# Reading a nanobody interface, one trial at a time

The starting design is a 114-residue nanobody that sits against a largely helical patch of a DUF1896 domain-containing protein from Flavobacterium. All structures and binding outcomes here come from computation, and none has been measured.

Target sequence: MEDLLKEKLWFYIIHNNPDLMFTLQEEYDVLGYLNEKVGSVKSLLEDMLSEDTPQYIIEEICLNILTEDLKPSRFIYLRSLLSEEFEKTYAAFQESGILTYEVINLIESCQPIFEAIGFTKENEEDPTLRNALIGQIADYLS

Starting binder: DVQLQESGGGLVQAGGSLRLSCAASGSILSFDVVGWWRQAPGKEREFVARIFDGEETKLADSVKGRFTISIDSAENTLALQMNRLKPEDTAVYYCFAINGGLYWGQGTQVTVSS

Numbering runs sequentially along each chain, not by an antibody scheme. The binder's framework residues Trp37, Phe47, Phe96 and Trp104 cover the target's Pro112, Glu115 and Ala116. In CDR2, Arg50 and Lys58 hydrogen-bond to the target's backbone, and Phe52 meets its Ile117. CDR3 lays Ile98 and Leu102 against the target's Ile113, while Asp32 in CDR1 touches its Thr128.

Each trial modifies the running best, initially this design, and is compared with it. Replacements are always in the binder.

## Trial 1: Ile98Arg

Problem: Ile98 packs against the target's Ile113, Ile117 and Ala132. Suppose Ile98Arg were introduced. What would happen to binding?

Solution: It would probably weaken greatly, so Ile98 stays. The model cannot place this variant with confidence. A long, charged side chain likely suits these nonpolar neighbours poorly.

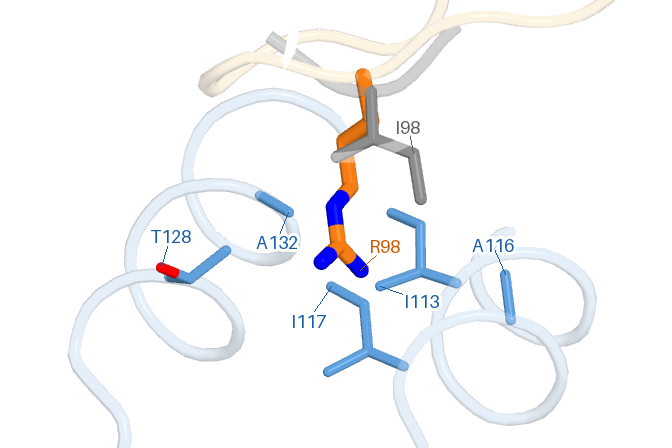
Ile98Arg laid onto the earlier pose near the target's Ile113, Ile117 and Ala132, with the old side chain gray, the new one orange and target residues blue. Each close-up shows one of several predicted models, with close polar atoms joined by dashes; a bond that most other predictions lack is treated as absent in the text.

## Trial 2: Gly100Trp

Problem: Gly100, in CDR3, only grazes the target's Asn131, Ala132 and Gly135. Does Gly100Trp leave binding intact?

Solution: Yes, and predicted binding improves greatly, making this the running best. Trp100 packs on the target's Asn131 and Ile134, probably covering surface that glycine left bare. The binder's Val33 takes over from Ile98 against the target's Ile117, and Leu102 gains a backbone hydrogen bond to the target's Gln136.

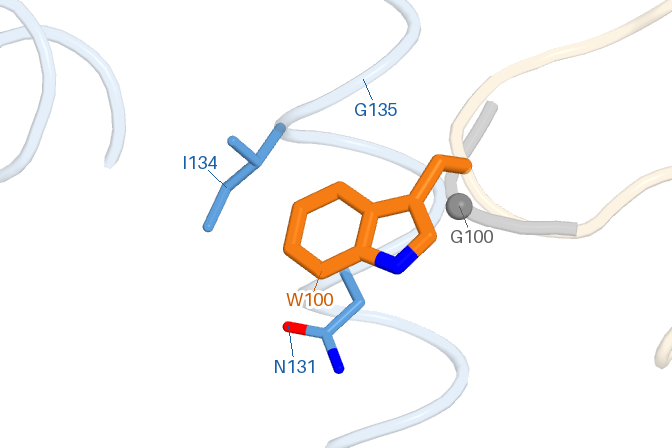
Gly100Trp beside the target's Asn131, Ile134 and Gly135.

## Trial 3: Asn99Asp/Leu102Ser

Problem: Asn99 brushes the target's Asn131 and Ala132; Leu102 packs on its Pro112 and Ile113 and bonds to Gln136. Could Asn99Asp/Leu102Ser cost the binder some grip?

Solution: Yes, the predicted grip loosens drastically, and the pair is dropped. No reliable pose emerges. Lost nonpolar packing, the added charge or both may be responsible.

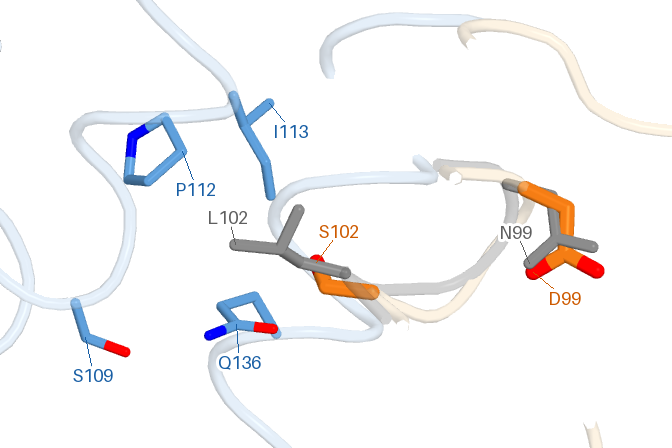
Asn99Asp/Leu102Ser laid onto the earlier pose near the target's Pro112, Ile113 and Gln136.

## Trial 4: Trp100Ser

Problem: Trp100 rests on the target's Asn131 and Ile134. Is Trp100Ser harmful or helpful?

Solution: Very harmful, by prediction, so tryptophan remains. Serine skims the surface much as glycine did, suggesting that this position needs a larger side chain.

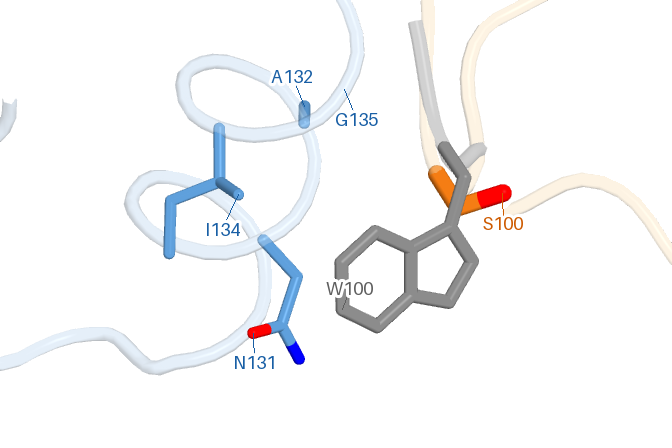
Trp100Ser near the target's Asn131, Ala132, Ile134 and Gly135.

## Trial 5: Asp32Glu

Problem: Asp32 packs on the target's Thr128. Does Asp32Glu bring stronger binding than the running best?

Solution: No, modelled binding weakens, and Asp32 stays. Glutamate keeps both the charge and the Thr128 contact, so the contacts leave the loss unexplained.

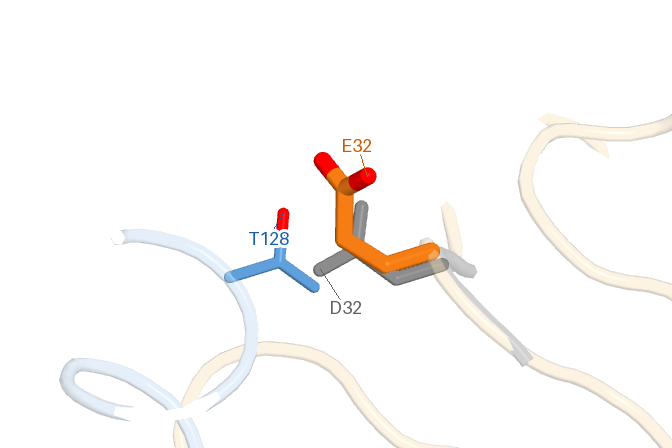
Asp32Glu beside the target's Thr128.

## Trial 6: Phe52Arg/Leu102Ile

Problem: Phe52 lies against the target's Ile117 and Thr128, and Leu102 against its Pro112 and Ile113. What's the verdict on Phe52Arg/Leu102Ile?

Solution: Favourable: predicted binding improves, and both are carried forward. Arg52 forms a salt bridge with the target's Asp126 and a hydrogen bond to Thr128. Ile102 keeps the target's Ile113 and Gln136 as partners but leaves Pro112, while the binder's Lys58 loses a salt bridge to the target's Glu115. The new charge pairing is a plausible benefit, though neither replacement is tested alone.

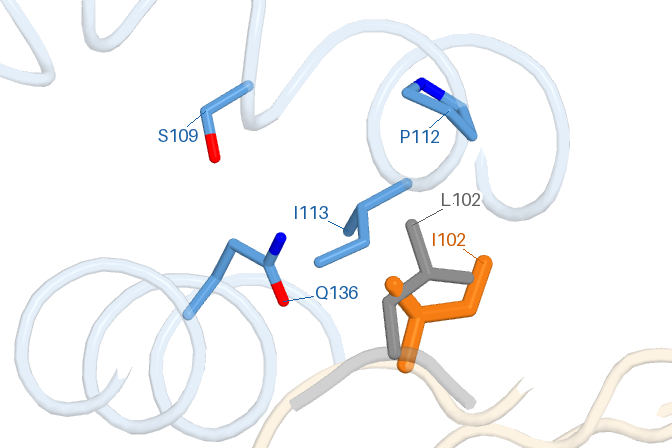
Leu102Ile near the target's Pro112, Ile113 and Gln136.

## Trial 7: Trp100His

Problem: Trp100 now covers the target's Asn131, Ile134 and Gly135. What would happen to binding with Trp100His?

Solution: Probably little change, and the running best keeps tryptophan. Histidine packs only on the target's Asn131. Given how glycine and serine fared, a flat ring against that residue may supply much of the benefit.

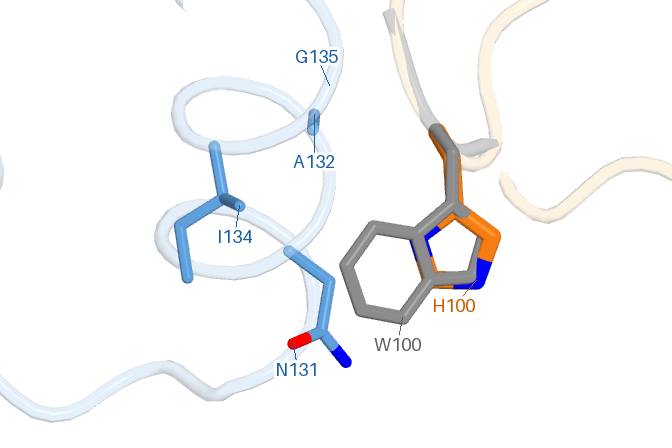
Trp100His near the target's Asn131, Ile134 and Gly135.

## Trial 8: Arg50Leu/Arg52Trp

Problem: Arg50 hydrogen-bonds to the backbone of the target's Ala116, and Arg52 engages its Asp126 and Thr128. Does binding survive Arg50Leu/Arg52Trp intact?

Solution: No, predicted binding is severely impaired, and both arginines stay. The binder adopts a different pose, with Trp52 on the target's Thr53, Pro54 and Ile57, and Leu50 just reaching its Met48 and Ile61. Removing both sets of polar contacts may leave too little to favor the original site.

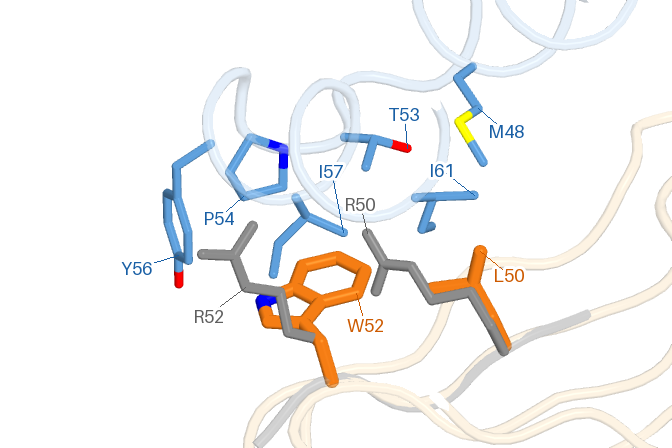
Arg50Leu/Arg52Trp, with the old binder laid onto the new pose, near the target's Met48, Thr53, Pro54, Ile57 and Ile61.

## Trial 9: Phe96Gly

Problem: Phe96, in the framework, packs on the target's Ala116. Could Phe96Gly loosen the binder's grip?

Solution: No, the computed grip tightens, giving a new running best. Gly96 makes no lasting contact, but the binder's Trp37 shifts from the target's Glu115 to Ala116, and the binder's Arg45 leaves the target's Pro112. Removing the ring may give Trp37 room to settle against the helix.

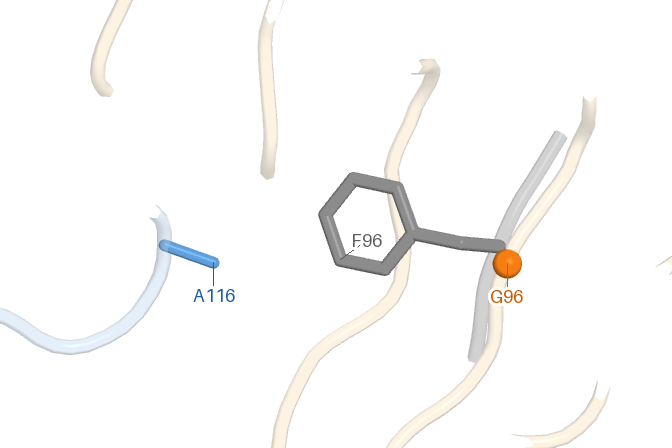
Phe96Gly beside the target's Ala116.

## Trial 10: Arg50His/Ile98Glu

Problem: Arg50 bonds to and packs on the target's Ala116, while Ile98 touches its Ile113. Does Arg50His/Ile98Glu help or harm the complex?

Solution: It is predicted to do great harm and is discarded. The binder's placement becomes uncertain. Charge at position 98 is again a suspect, but histidine's shorter reach could also matter.

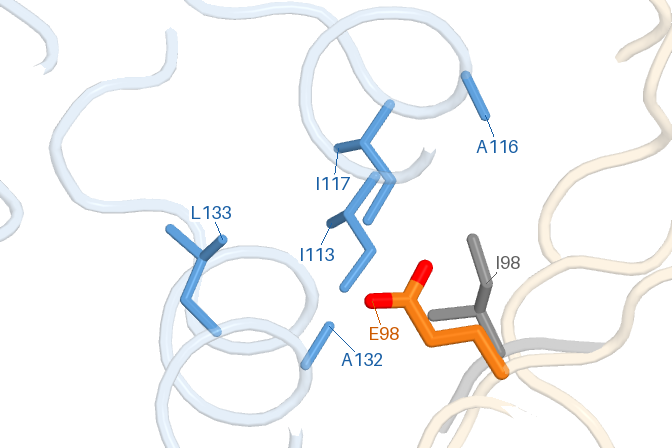
Ile98Glu laid onto the earlier pose near the target's Ile113, Ile117 and Ala132.

## Trial 11: Asp32Asn/Arg50Asn

Problem: Asp32 contacts the target's Thr128, and Arg50 its Ala116. Does Asp32Asn/Arg50Asn strengthen binding?

Solution: No, binding is expected to weaken, so neither is kept. Asn32 still touches the target's Thr128, and Asn50 preserves the hydrogen bond to Ala116 but not the packing. Arginine's length may therefore count, although either replacement could cause the decline.

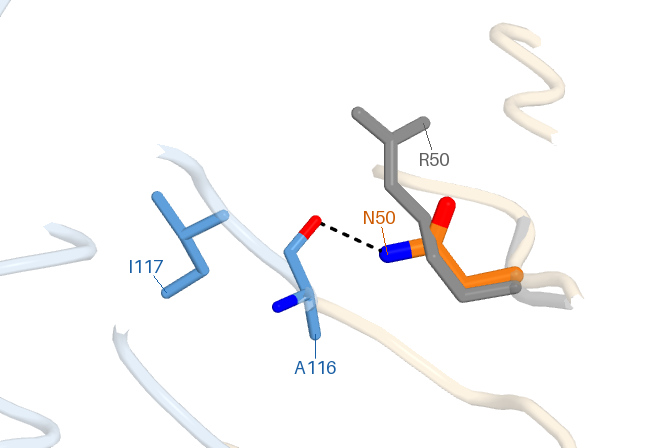
Arg50Asn near the target's Ala116 and Ile117.

## Trial 12: Val33Ser

Problem: Val33, in CDR1, packs on the target's Ile117. What's the verdict on Val33Ser?

Solution: Strongly unfavourable, with much weaker predicted binding; valine stays. Ser33 holds no stable contact, and the binder's Arg52 stops packing on the target's Thr128. Valine's branched, nonpolar side chain probably covers Ile117 in a way that a small hydroxyl cannot.

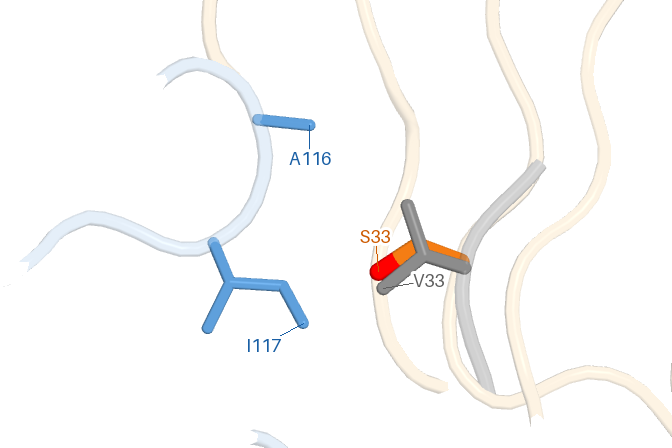
Val33Ser near the target's Ala116 and Ile117.

## Trial 13: Arg50Val/Ile102Asn

Problem: Arg50 holds the target's Ala116, while Ile102 packs on its Ile113 and bonds through the backbone to Gln136. Suppose Arg50Val/Ile102Asn were introduced. How would binding respond?

Solution: It would likely fall sharply, so the running best stands. Val50 touches the target's Ala116 without a hydrogen bond, and Asn102 instead bonds to and packs on its Ala132. The binder's Ile98 loses the target's Ile113, and Trp100 loses Ile134 and Gly135. A new hydrogen bond from Asp32 to the target's Thr128 apparently cannot offset these losses.

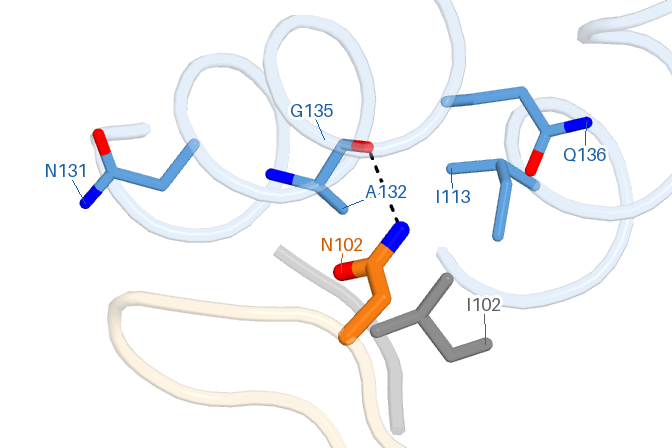
Ile102Asn, with the old binder laid onto the new pose, near the target's Ile113, Ala132 and Gln136.

## Trial 14: Arg52Gln/Ile102Leu

Problem: Arg52 pairs with the target's Asp126 and packs on Thr128; Ile102 meets its Ile113 and Gln136. Does Arg52Gln/Ile102Leu leave binding intact?

Solution: No, modelled binding suffers, and the pair is set aside. Leu102 regains the target's Pro112, and the binder's Asn99 adds a backbone hydrogen bond to the target's Ala132, but Gln52 scarcely touches the target. The missing salt bridge is the likelier cause.

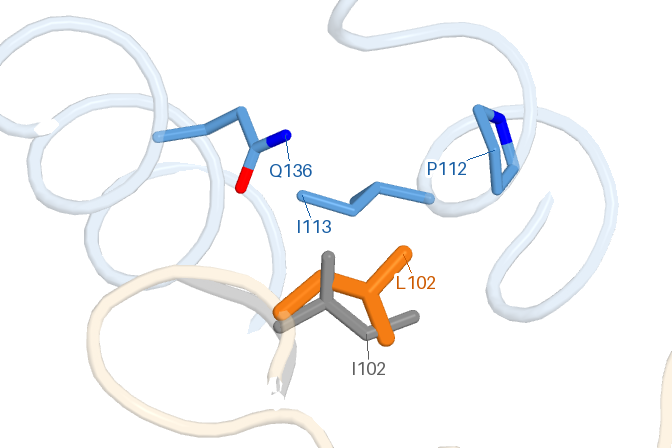
Ile102Leu near the target's Pro112, Ile113 and Gln136.

## Trial 15: Arg52Ile/Ile102Leu

Problem: Arg52 and Ile102 begin with those same contacts. Could Arg52Ile/Ile102Leu cost some grip?

Solution: Yes, the predicted grip slackens, and neither is adopted. Leu102 again reaches the target's Pro112, but Ile52 finds no steady partner, and the binder's Lys58 loses its bond to the backbone of the target's Glu115. This fits a role for arginine's charge, though both trials also change position 102.

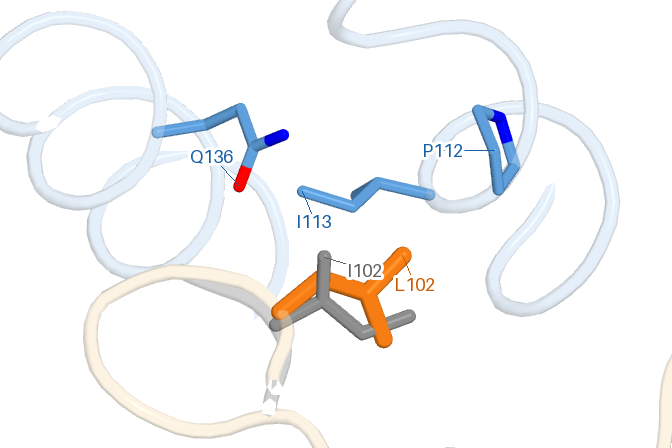
Ile102Leu beside the target's Pro112, Ile113 and Gln136.

## Trial 16: Asp32Tyr

Problem: Asp32 still rests on the target's Thr128. Is Asp32Tyr helpful or harmful?

Solution: Harmful, according to the prediction, so it is left out. Tyr32 keeps that contact, but the binder's Val33 and Arg52 stop packing on the target's Ile117 and Thr128, respectively. The bulky ring may crowd its neighbours.

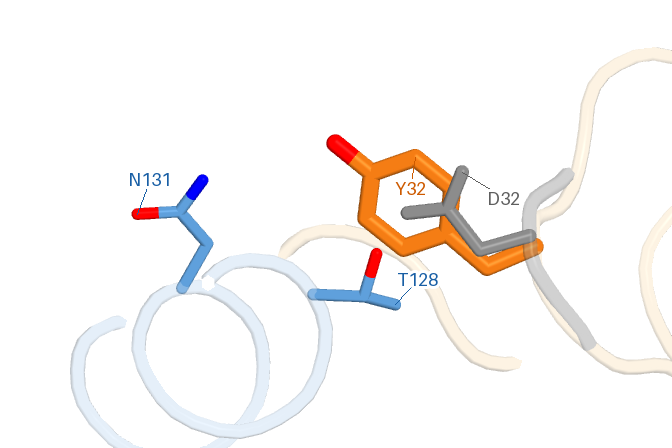
Asp32Tyr near the target's Thr128 and Asn131.

## Trial 17: Ile28Leu/Asp32Pro/Thr57Lys

Problem: Ile28 in CDR1 and Thr57 in CDR2 have no steady target partners, while Asp32 touches the target's Thr128. Does Ile28Leu/Asp32Pro/Thr57Lys bring stronger binding?

Solution: Yes, stronger binding is predicted, and all three are kept. Pro32 packs on the target's Thr128, while Leu28 and Lys57 remain without stable contacts. The binder's Asn99 gains a backbone hydrogen bond to the target's Ala132, and Trp100 loses the target's Gly135. Proline might stiffen CDR1, but no single replacement can be credited.

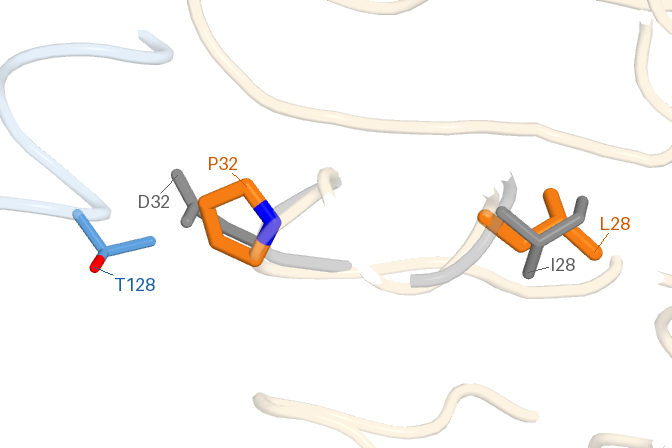
Ile28Leu/Asp32Pro, with the target's Thr128.

## The resulting design

The overall best comes from trial 17 and carries Ile28Leu/Asp32Pro/Phe52Arg/Thr57Lys/Phe96Gly/Gly100Trp/Leu102Ile. Its interface is modelled with confidence, and its predicted binding is far better than the starting design's.

Final binder: DVQLQESGGGLVQAGGSLRLSCAASGSLLSFPVVGWWRQAPGKEREFVARIRDGEEKKLADSVKGRFTISIDSAENTLALQMNRLKPEDTAVYYCGAINWGIYWGQGTQVTVSS

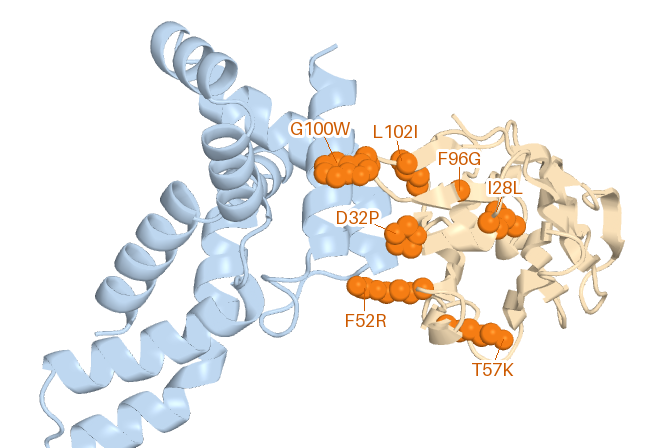
The final complex, with the target pale blue, the binder pale orange and side chains that differ from the start as orange spheres.

## What this target wants from a binder

The predictions favor nonpolar cover for the target's helices: Val33 on its Ile117, Ile98 on its Ile113, and Trp37, Phe47 and Trp104 across its Pro112, Glu115 and Ala116. They favor a ring, tryptophan or histidine, at binder position 100 against the target's Asn131, glycine over phenylalanine at 96, and isoleucine or leucine at 102.

Around that packing, the best model has Arg50 and Lys58 bonding to the target's backbone, Arg52 pairing with its Asp126, and the CDR3 backbone bonding to its Ala132 and Gln136. Support for both arginines, and for Pro32, comes only from combined replacements.

The predictions discourage charge at binder position 98, serine at 33 or 100, and glutamate or tyrosine at 32. More tentatively, they also discourage small polar side chains at 102 and giving up either arginine.